The binder covers a patch of strands and neighbouring loops on a glyoxalase from Actinomycetota. The strands offer mostly nonpolar side chains, while the loops mix nonpolar, polar and charged ones. The binder is a helical miniprotein of 87 residues that faces this patch with its first two helices.

Target sequence: MPQITQLGRVMVPVRDQDEAIAFYTEKLGFSLAADVPFGEGERWVEVAPPGGGAAFALVPPRGDYQPGRMTGIALDSTDPRADHAELKQHGVDVDDELMGGDGTVPLMFFLRDHDANQLMLVQAQS

Starting binder: SPAEEKFLRLLEKFIRQAERKAKASEDGPLQALNMLMISAPYAYRQARKLGFSKEVIDLVVRKLADAIREYSPEEAEEFLRFVESEQ

All structures and reported effects on binding come from computation, not experiment. Each round makes substitutions in the current lead, the best binder so far.

## Round 1

Problem: p.Ile38Met and p.Ala43Val alter helix 2, where Ile38 rests on target Met120 and Val122, and Ala43 grazes target Thr104 and Val105. Is predicted binding tighter, looser or the same?

Solution: Much looser, so the starting design stays. Val43 packs closer, but Met38 trades Val122 for target Ala74. Binder Asp27 loses its bonds to target Arg69 and Met70, and binder Phe14 leaves target Met99, suggesting that the new shapes shift the whole binder.

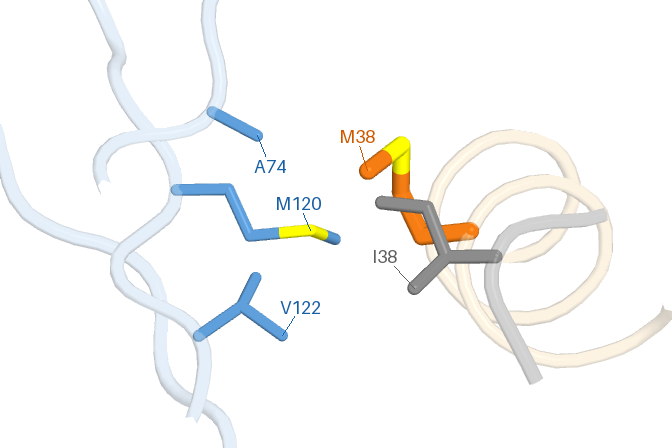
p.Ile38Met beside target Ala74, Met120 and Val122, with the old side chain gray, the new one orange and target residues blue. Throughout, dashed lines are the polar contacts of just the one model drawn; the description keeps to bonds found in a majority of the models.

## Round 2

Problem: In helix 1, Leu10 lies against target Asp102 and Thr104, and Leu11 brushes target Thr104 and Val105. Would p.Leu10Met with p.Leu11Lys be a predicted gain or loss?

Solution: A large loss, and the pair is dropped. The binder can no longer be placed reliably, so contacts offer no explanation. A charge at position 11 might disturb local packing.

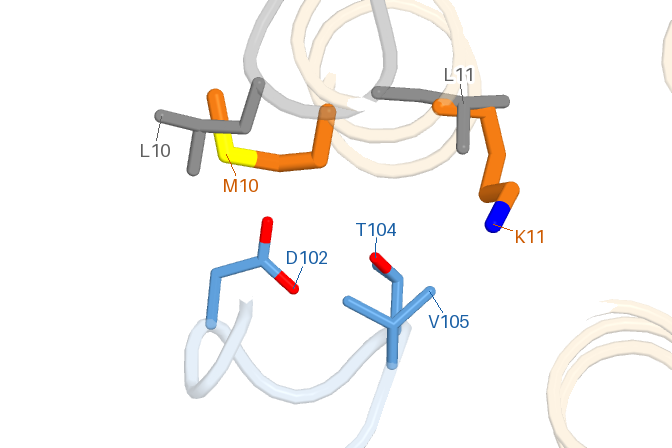
p.Leu10Met and p.Leu11Lys with target Asp102, Thr104 and Val105.

## Round 3

Problem: Gln31, in helix 2, touches target Met70, Phe110 and Gln118, hydrogen bonding to the last. Glu75, in helix 4, has no lasting target contact. Are p.Gln31Met and p.Glu75Lys predicted to undermine what the current lead does well?

Solution: No, they build on it, and both carry forward. Met31 keeps the same neighbours without the hydrogen bond, while Lys75 stays off the interface. A flexible, nonpolar chain plausibly suits Met70 and Phe110 better than an amide, though neither substitution is tested alone.

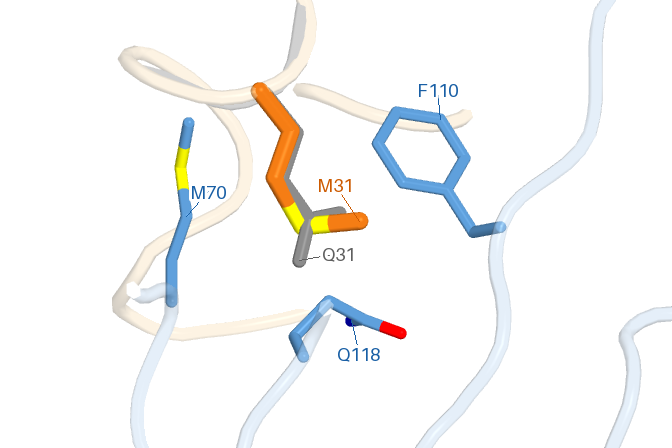
p.Gln31Met with target Met70, Phe110 and Gln118.

## Round 4

Problem: In helix 1, Leu11 skims target Thr104 and Val105, while Gln17 touches target Met99 and hydrogen bonds to target Glu97. Any predicted benefit from p.Leu11Thr and p.Gln17Ile?

Solution: None. They are a liability and are discarded. Thr11 only grazes Thr104, and Ile17 retains Met99 but cannot bond to Glu97. Binder Phe14 also leaves Met99. A new salt bridge from binder Lys21 to Glu97 apparently fails to compensate.

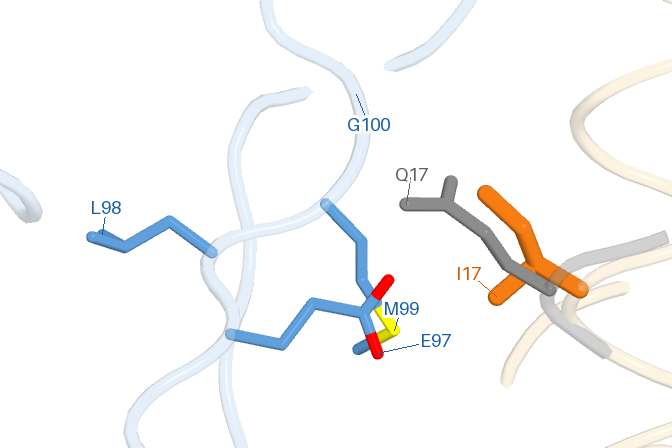
p.Gln17Ile with target Glu97, Leu98, Met99 and Gly100.

## Round 5

Problem: p.Leu10Glu replaces the helix 1 contact with target Asp102 and Thr104, and p.Asn34Gln lengthens a helix 2 residue touching target Met70. What is the predicted verdict: tighter, looser or unchanged?

Solution: About unchanged, and the current lead stands. Gln34 adds target Met120 and a hydrogen bond to the backbone of target Gly72, and binder Leu11 settles onto Thr104. Glu10, however, puts a negative charge near Asp102. The effects may cancel.

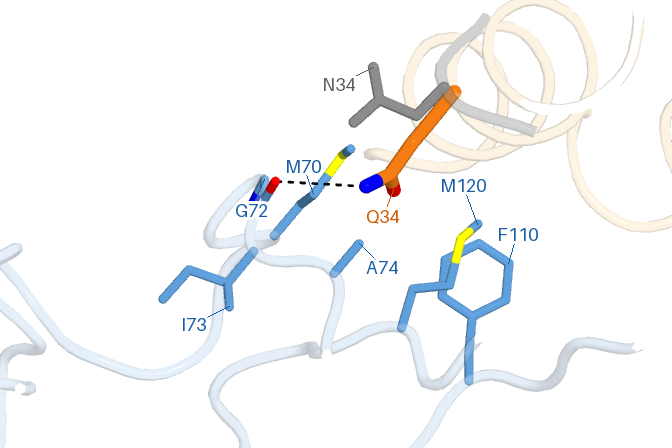
p.Asn34Gln with target Met70, Gly72, Phe110 and Met120.

## Round 6

Problem: Phe14, in helix 1, nestles against target Met99, Val105 and Met108, while Ala43 sits just beside target Thr104 and Val105. Should p.Phe14Trp with p.Ala43Thr bring a computed gain or loss?

Solution: A loss, so neither is kept. Trp14 has the same partners, and Thr43 hydrogen bonds to the Thr104 backbone. Yet binder Gln17 and Arg20 both lose target Glu97, perhaps because the larger ring displaces helix 1.

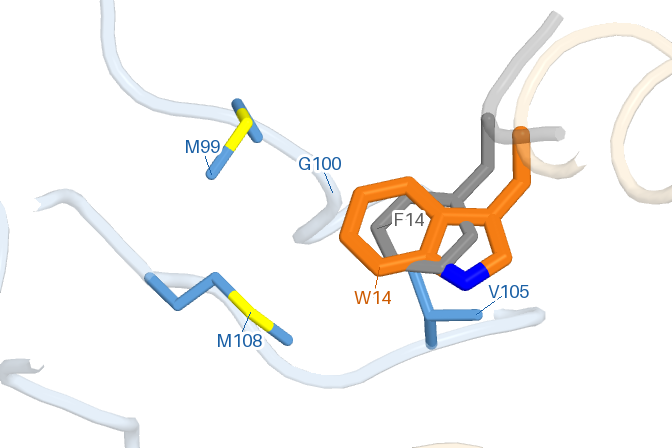
p.Phe14Trp with target Met99, Gly100, Val105 and Met108.

## Round 7

Problem: Gln17 bonds to target Glu97 and touches target Met99. Tyr42, in helix 2, spreads across target Thr104, Val105, Pro106 and Gln125. Do p.Gln17Met and p.Tyr42Lys undermine the modelled binding?

Solution: Yes, and the current lead remains. Met17 keeps only Met99, and Lys42 only Pro106. Methionine lacks the amide's hydrogen bond donor, and a slender lysine probably cannot cover the loop as a ring does.

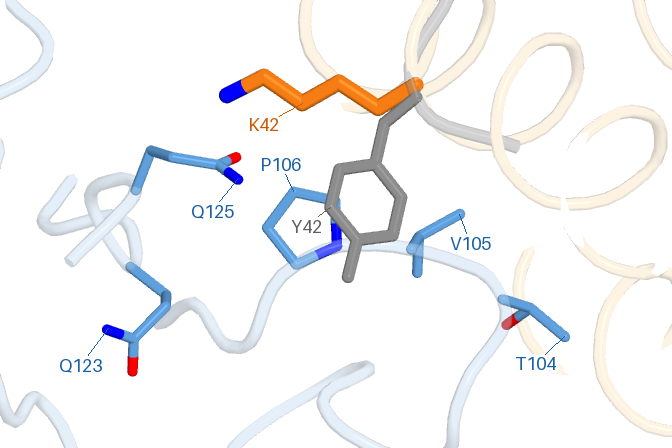
p.Tyr42Lys with target Thr104, Val105, Pro106 and Gln125.

## Round 8

Problem: Glu26, in a binder loop, forms a salt bridge with target Arg69, and Ser39, in helix 2, sits against target Val105. Is any benefit expected from p.Glu26Arg and p.Ser39Glu?

Solution: None. The pair is a severe liability and is rejected. No dependable binding arrangement emerges, but chemistry suggests why: Arg26 would repel Arg69, and Glu39 would push a charge into nonpolar surroundings.

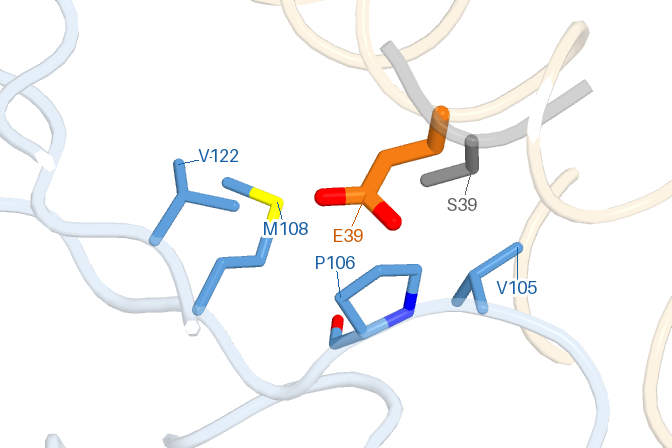
p.Ser39Glu with target Val105, Pro106, Met108 and Val122.

## Round 9

Problem: Phe7, early in helix 1, leans on target Thr104, and Met31 meets target Met70, Phe110 and Gln118. With p.Phe7Lys and p.Met31Ile, is modelled binding tighter, looser or the same?

Solution: Far looser, and both are set aside. Lys7 hydrogen bonds to the backbone of target Asp102, and binder Leu11 gains Thr104, but Ile31 misses Gln118. Binder Asn34 also loses Met70, and binder Met35 loses target Met108. The shorter, branched isoleucine may seat helix 2 poorly.

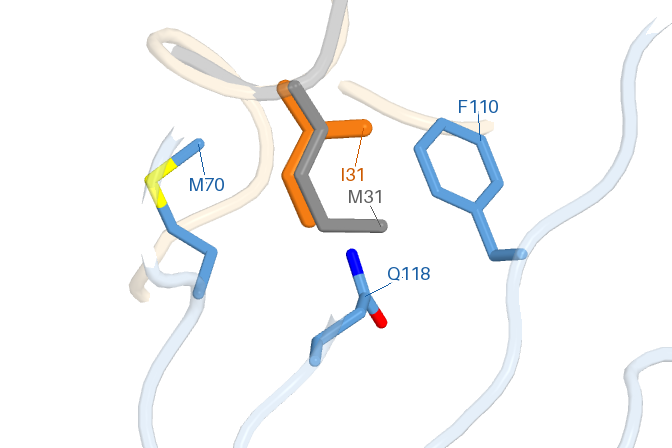
p.Met31Ile with target Met70, Phe110 and Gln118.

## Round 10

Problem: Arg20, in helix 1, pairs with target Glu97, and Asn34 touches only target Met70. Would p.Arg20Lys with p.Asn34Met be a gain or a loss for predicted binding?

Solution: A gain, and both join the current lead. Met34 spans target Met70, Gly72 and Met120. Lys20 drops the salt bridge, and binder Gln17 stops packing against Glu97 while keeping its hydrogen bond. The added nonpolar coverage likely outweighs these losses.

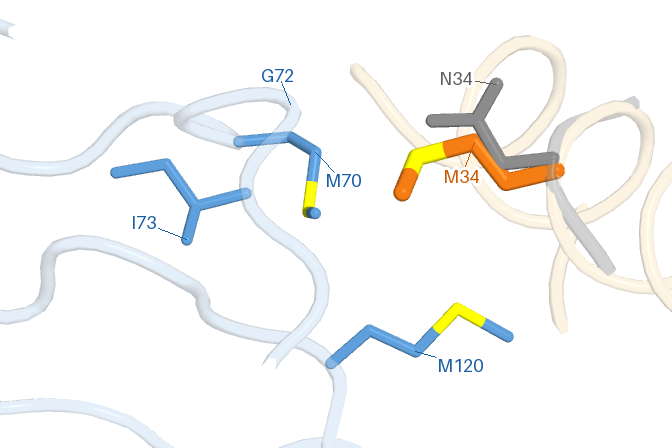
p.Asn34Met with target Met70, Gly72, Ile73 and Met120.

## Round 11

Problem: In helix 1, Phe7 rests on target Thr104, while Lys21 lies against target Phe110 and forms a salt bridge with target Asp95. Are p.Phe7Pro and p.Lys21Ser expected to undermine the interface?

Solution: Yes, heavily, so they go no further. Pro7 hardly reaches Thr104, Ser21 has no stable partner, and binder Gln17 loses its bond to target Glu97. Serine is probably too short, and proline may also distort the helix.

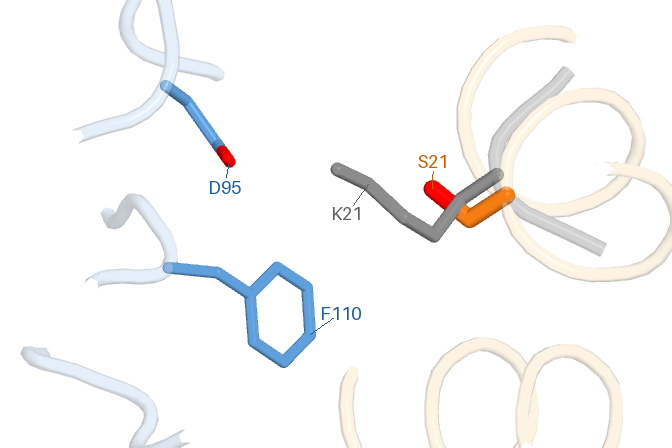
p.Lys21Ser with target Asp95 and Phe110.

## Round 12

Problem: Leu10 contacts target Asp102 and Thr104, and loop residue Glu26 pairs with target Arg69. Any computed benefit from p.Leu10Phe and p.Glu26Asn?

Solution: None. Predicted binding weakens, and the current lead holds. Phe10 keeps only Asp102, and neutral Asn26 disengages from the target. A poorer fit, the missing charge pair or both could be responsible.

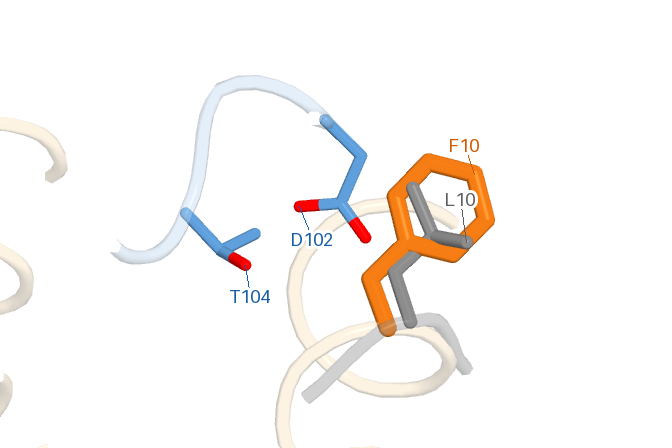
p.Leu10Phe with target Asp102 and Thr104.

## Round 13

Problem: Neither Lys23 in helix 1 nor Ala40 in helix 2 consistently touches the target. Do p.Lys23Arg and p.Ala40Gly make predicted binding tighter, looser or the same?

Solution: About the same, and they are not adopted. Both new residues also stay clear of the target, which likely explains the indifference.

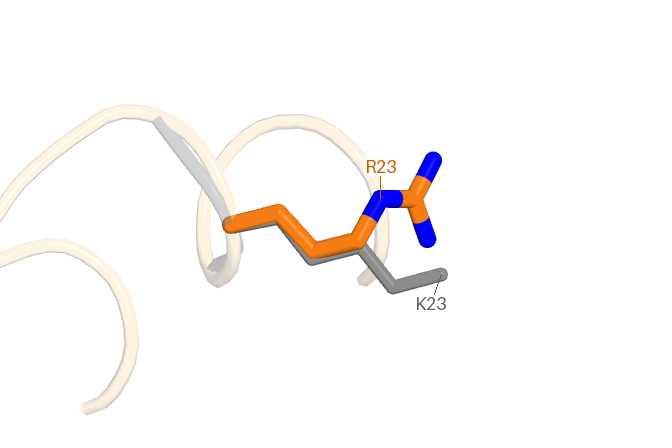
p.Lys23Arg, with no target residue near enough to draw.

## Round 14

Problem: Gln17 hydrogen bonds to target Glu97 and touches target Met99, while Met31 fits against target Met70, Phe110 and Gln118. Is p.Gln17Phe with p.Met31Glu a modelled gain or loss?

Solution: A large loss, and the pair is abandoned. Phe17 keeps only Met99. Glu31 hydrogen bonds to Gln118, but holding a charge against Met70 and Phe110 is probably costly. Nearby, binder Met34 gains target Ala74 while binder Met35 loses Met99.

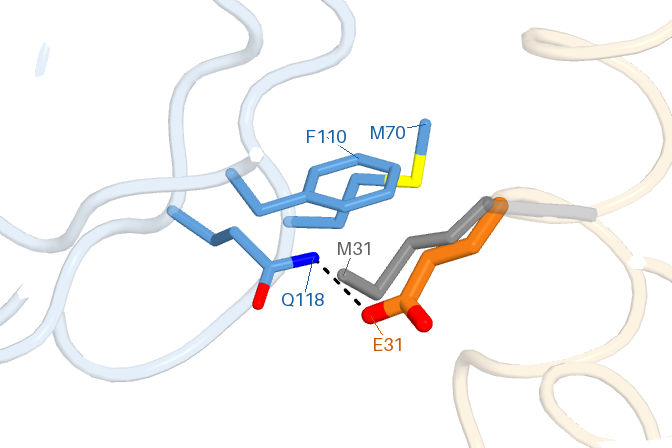
p.Met31Glu with target Met70, Phe110 and Gln118.

## Round 15

Problem: Leu10 meets target Asp102 and Thr104, and Met34 covers target Met70, Gly72 and Met120. Do p.Leu10Val and p.Met34Arg undermine the current lead's predicted binding?

Solution: Yes, so neither is retained. Val10 keeps both partners, and binder Phe14 gains target Gly100. Arg34 holds Met70 and bonds to the Gly72 backbone but gives up Met120. Its charge likely suits this patch less well than methionine does.

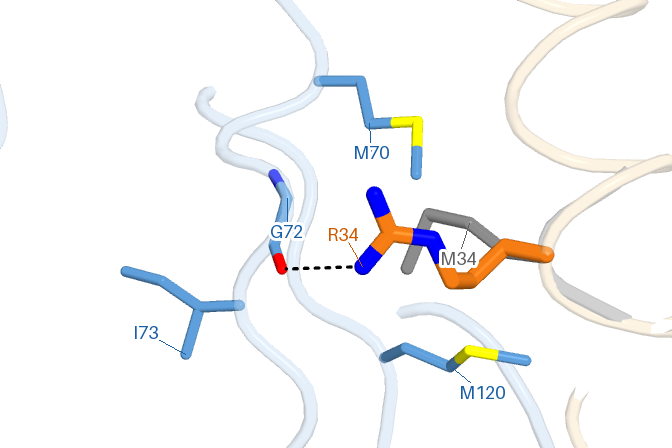
p.Met34Arg with target Met70, Gly72, Ile73 and Met120.

## Round 16

Problem: In helix 2, Met35 lies among target Met99, Met108, Phe110 and Met120, and Ser39 abuts target Val105. Any predicted benefit from p.Met35Asn and p.Ser39Ile?

Solution: None. They are a major liability and are dropped. The modelled placement becomes too uncertain to read contacts from. Asparagine would probably underfill a nonpolar site, while isoleucine may crowd the space that serine occupies.

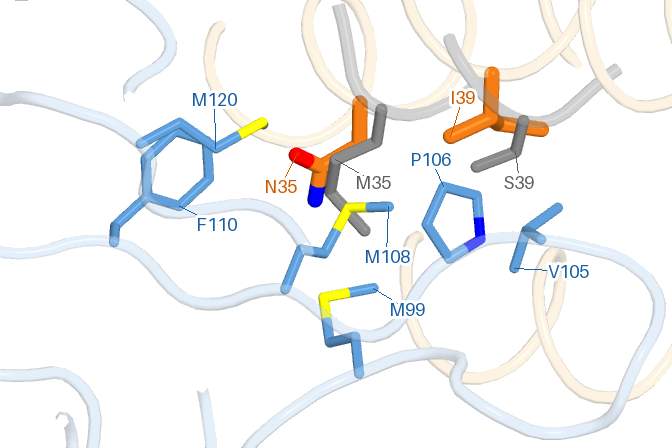
p.Met35Asn and p.Ser39Ile with target Met99, Val105, Met108, Phe110 and Met120.

## Round 17

Problem: Lys13, in helix 1, grazes target Glu97. Asp27, in helix 2, forms a salt bridge with target Arg69 and hydrogen bonds to the backbone of target Met70. With p.Lys13Glu and p.Asp27Glu, is computed binding tighter, looser or the same?

Solution: Looser, and the current lead stays. Glu27 preserves its interactions and Glu13 has no steady partner, but binder Gln17 loses its bond to Glu97 and binder Glu26 loses Arg69. Glu13 may repel Glu97, and the longer Glu27 may reposition Arg69.

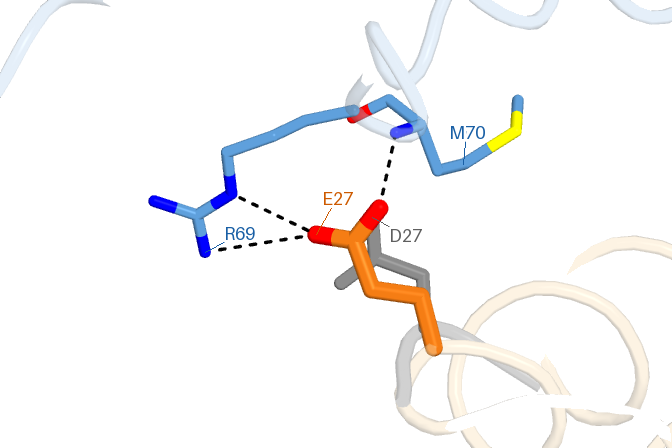
p.Asp27Glu with target Arg69 and Met70.

## What this target wants

The best design comes from round 10 and carries p.Arg20Lys, p.Gln31Met, p.Asn34Met and p.Glu75Lys. It is predicted to bind far better than the start, with a confidently modelled interface.

Final binder: SPAEEKFLRLLEKFIRQAEKKAKASEDGPLMALMMLMISAPYAYRQARKLGFSKEVIDLVVRKLADAIREYSPEKAEEFLRFVESEQ

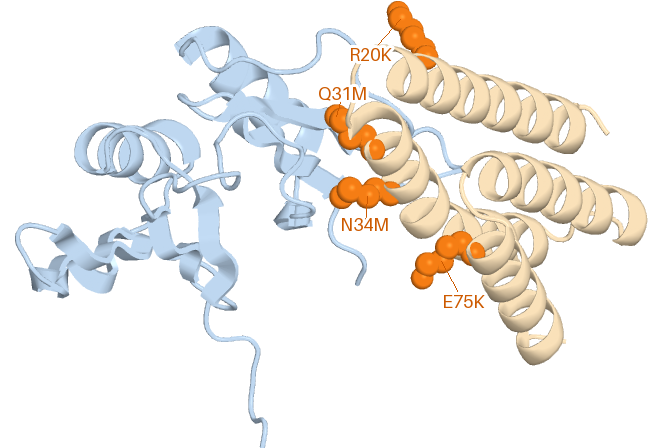
The final complex, with the target pale blue, the binder pale orange and side chains that differ from the start as orange spheres.

Because substitutions come in pairs, individual preferences are inferences. The predictions favor a nonpolar centre on helix 2: flexible methionines at binder positions 31, 34 and 35, plus Ile38, covering target Met70, Met99, Met108, Phe110, Met120 and Val122. Along the target loop from Met99 to Pro106, they favor binder Phe7, Leu10, Phe14 and Tyr42, with small residues at 39 and 43.

At the rim, they favor complementary polar groups: binder Gln17 for target Glu97, binder Lys21 for target Asp95, and binder Glu26 and Asp27 for target Arg69. Binder Gln46 also bonds to the backbone of target Gly103, though it is never varied.

The predictions disfavor charges in the centre, a nonpolar residue at 17, extra bulk at 14, 39 or 43, and giving up nonpolar packing for an added hydrogen bond.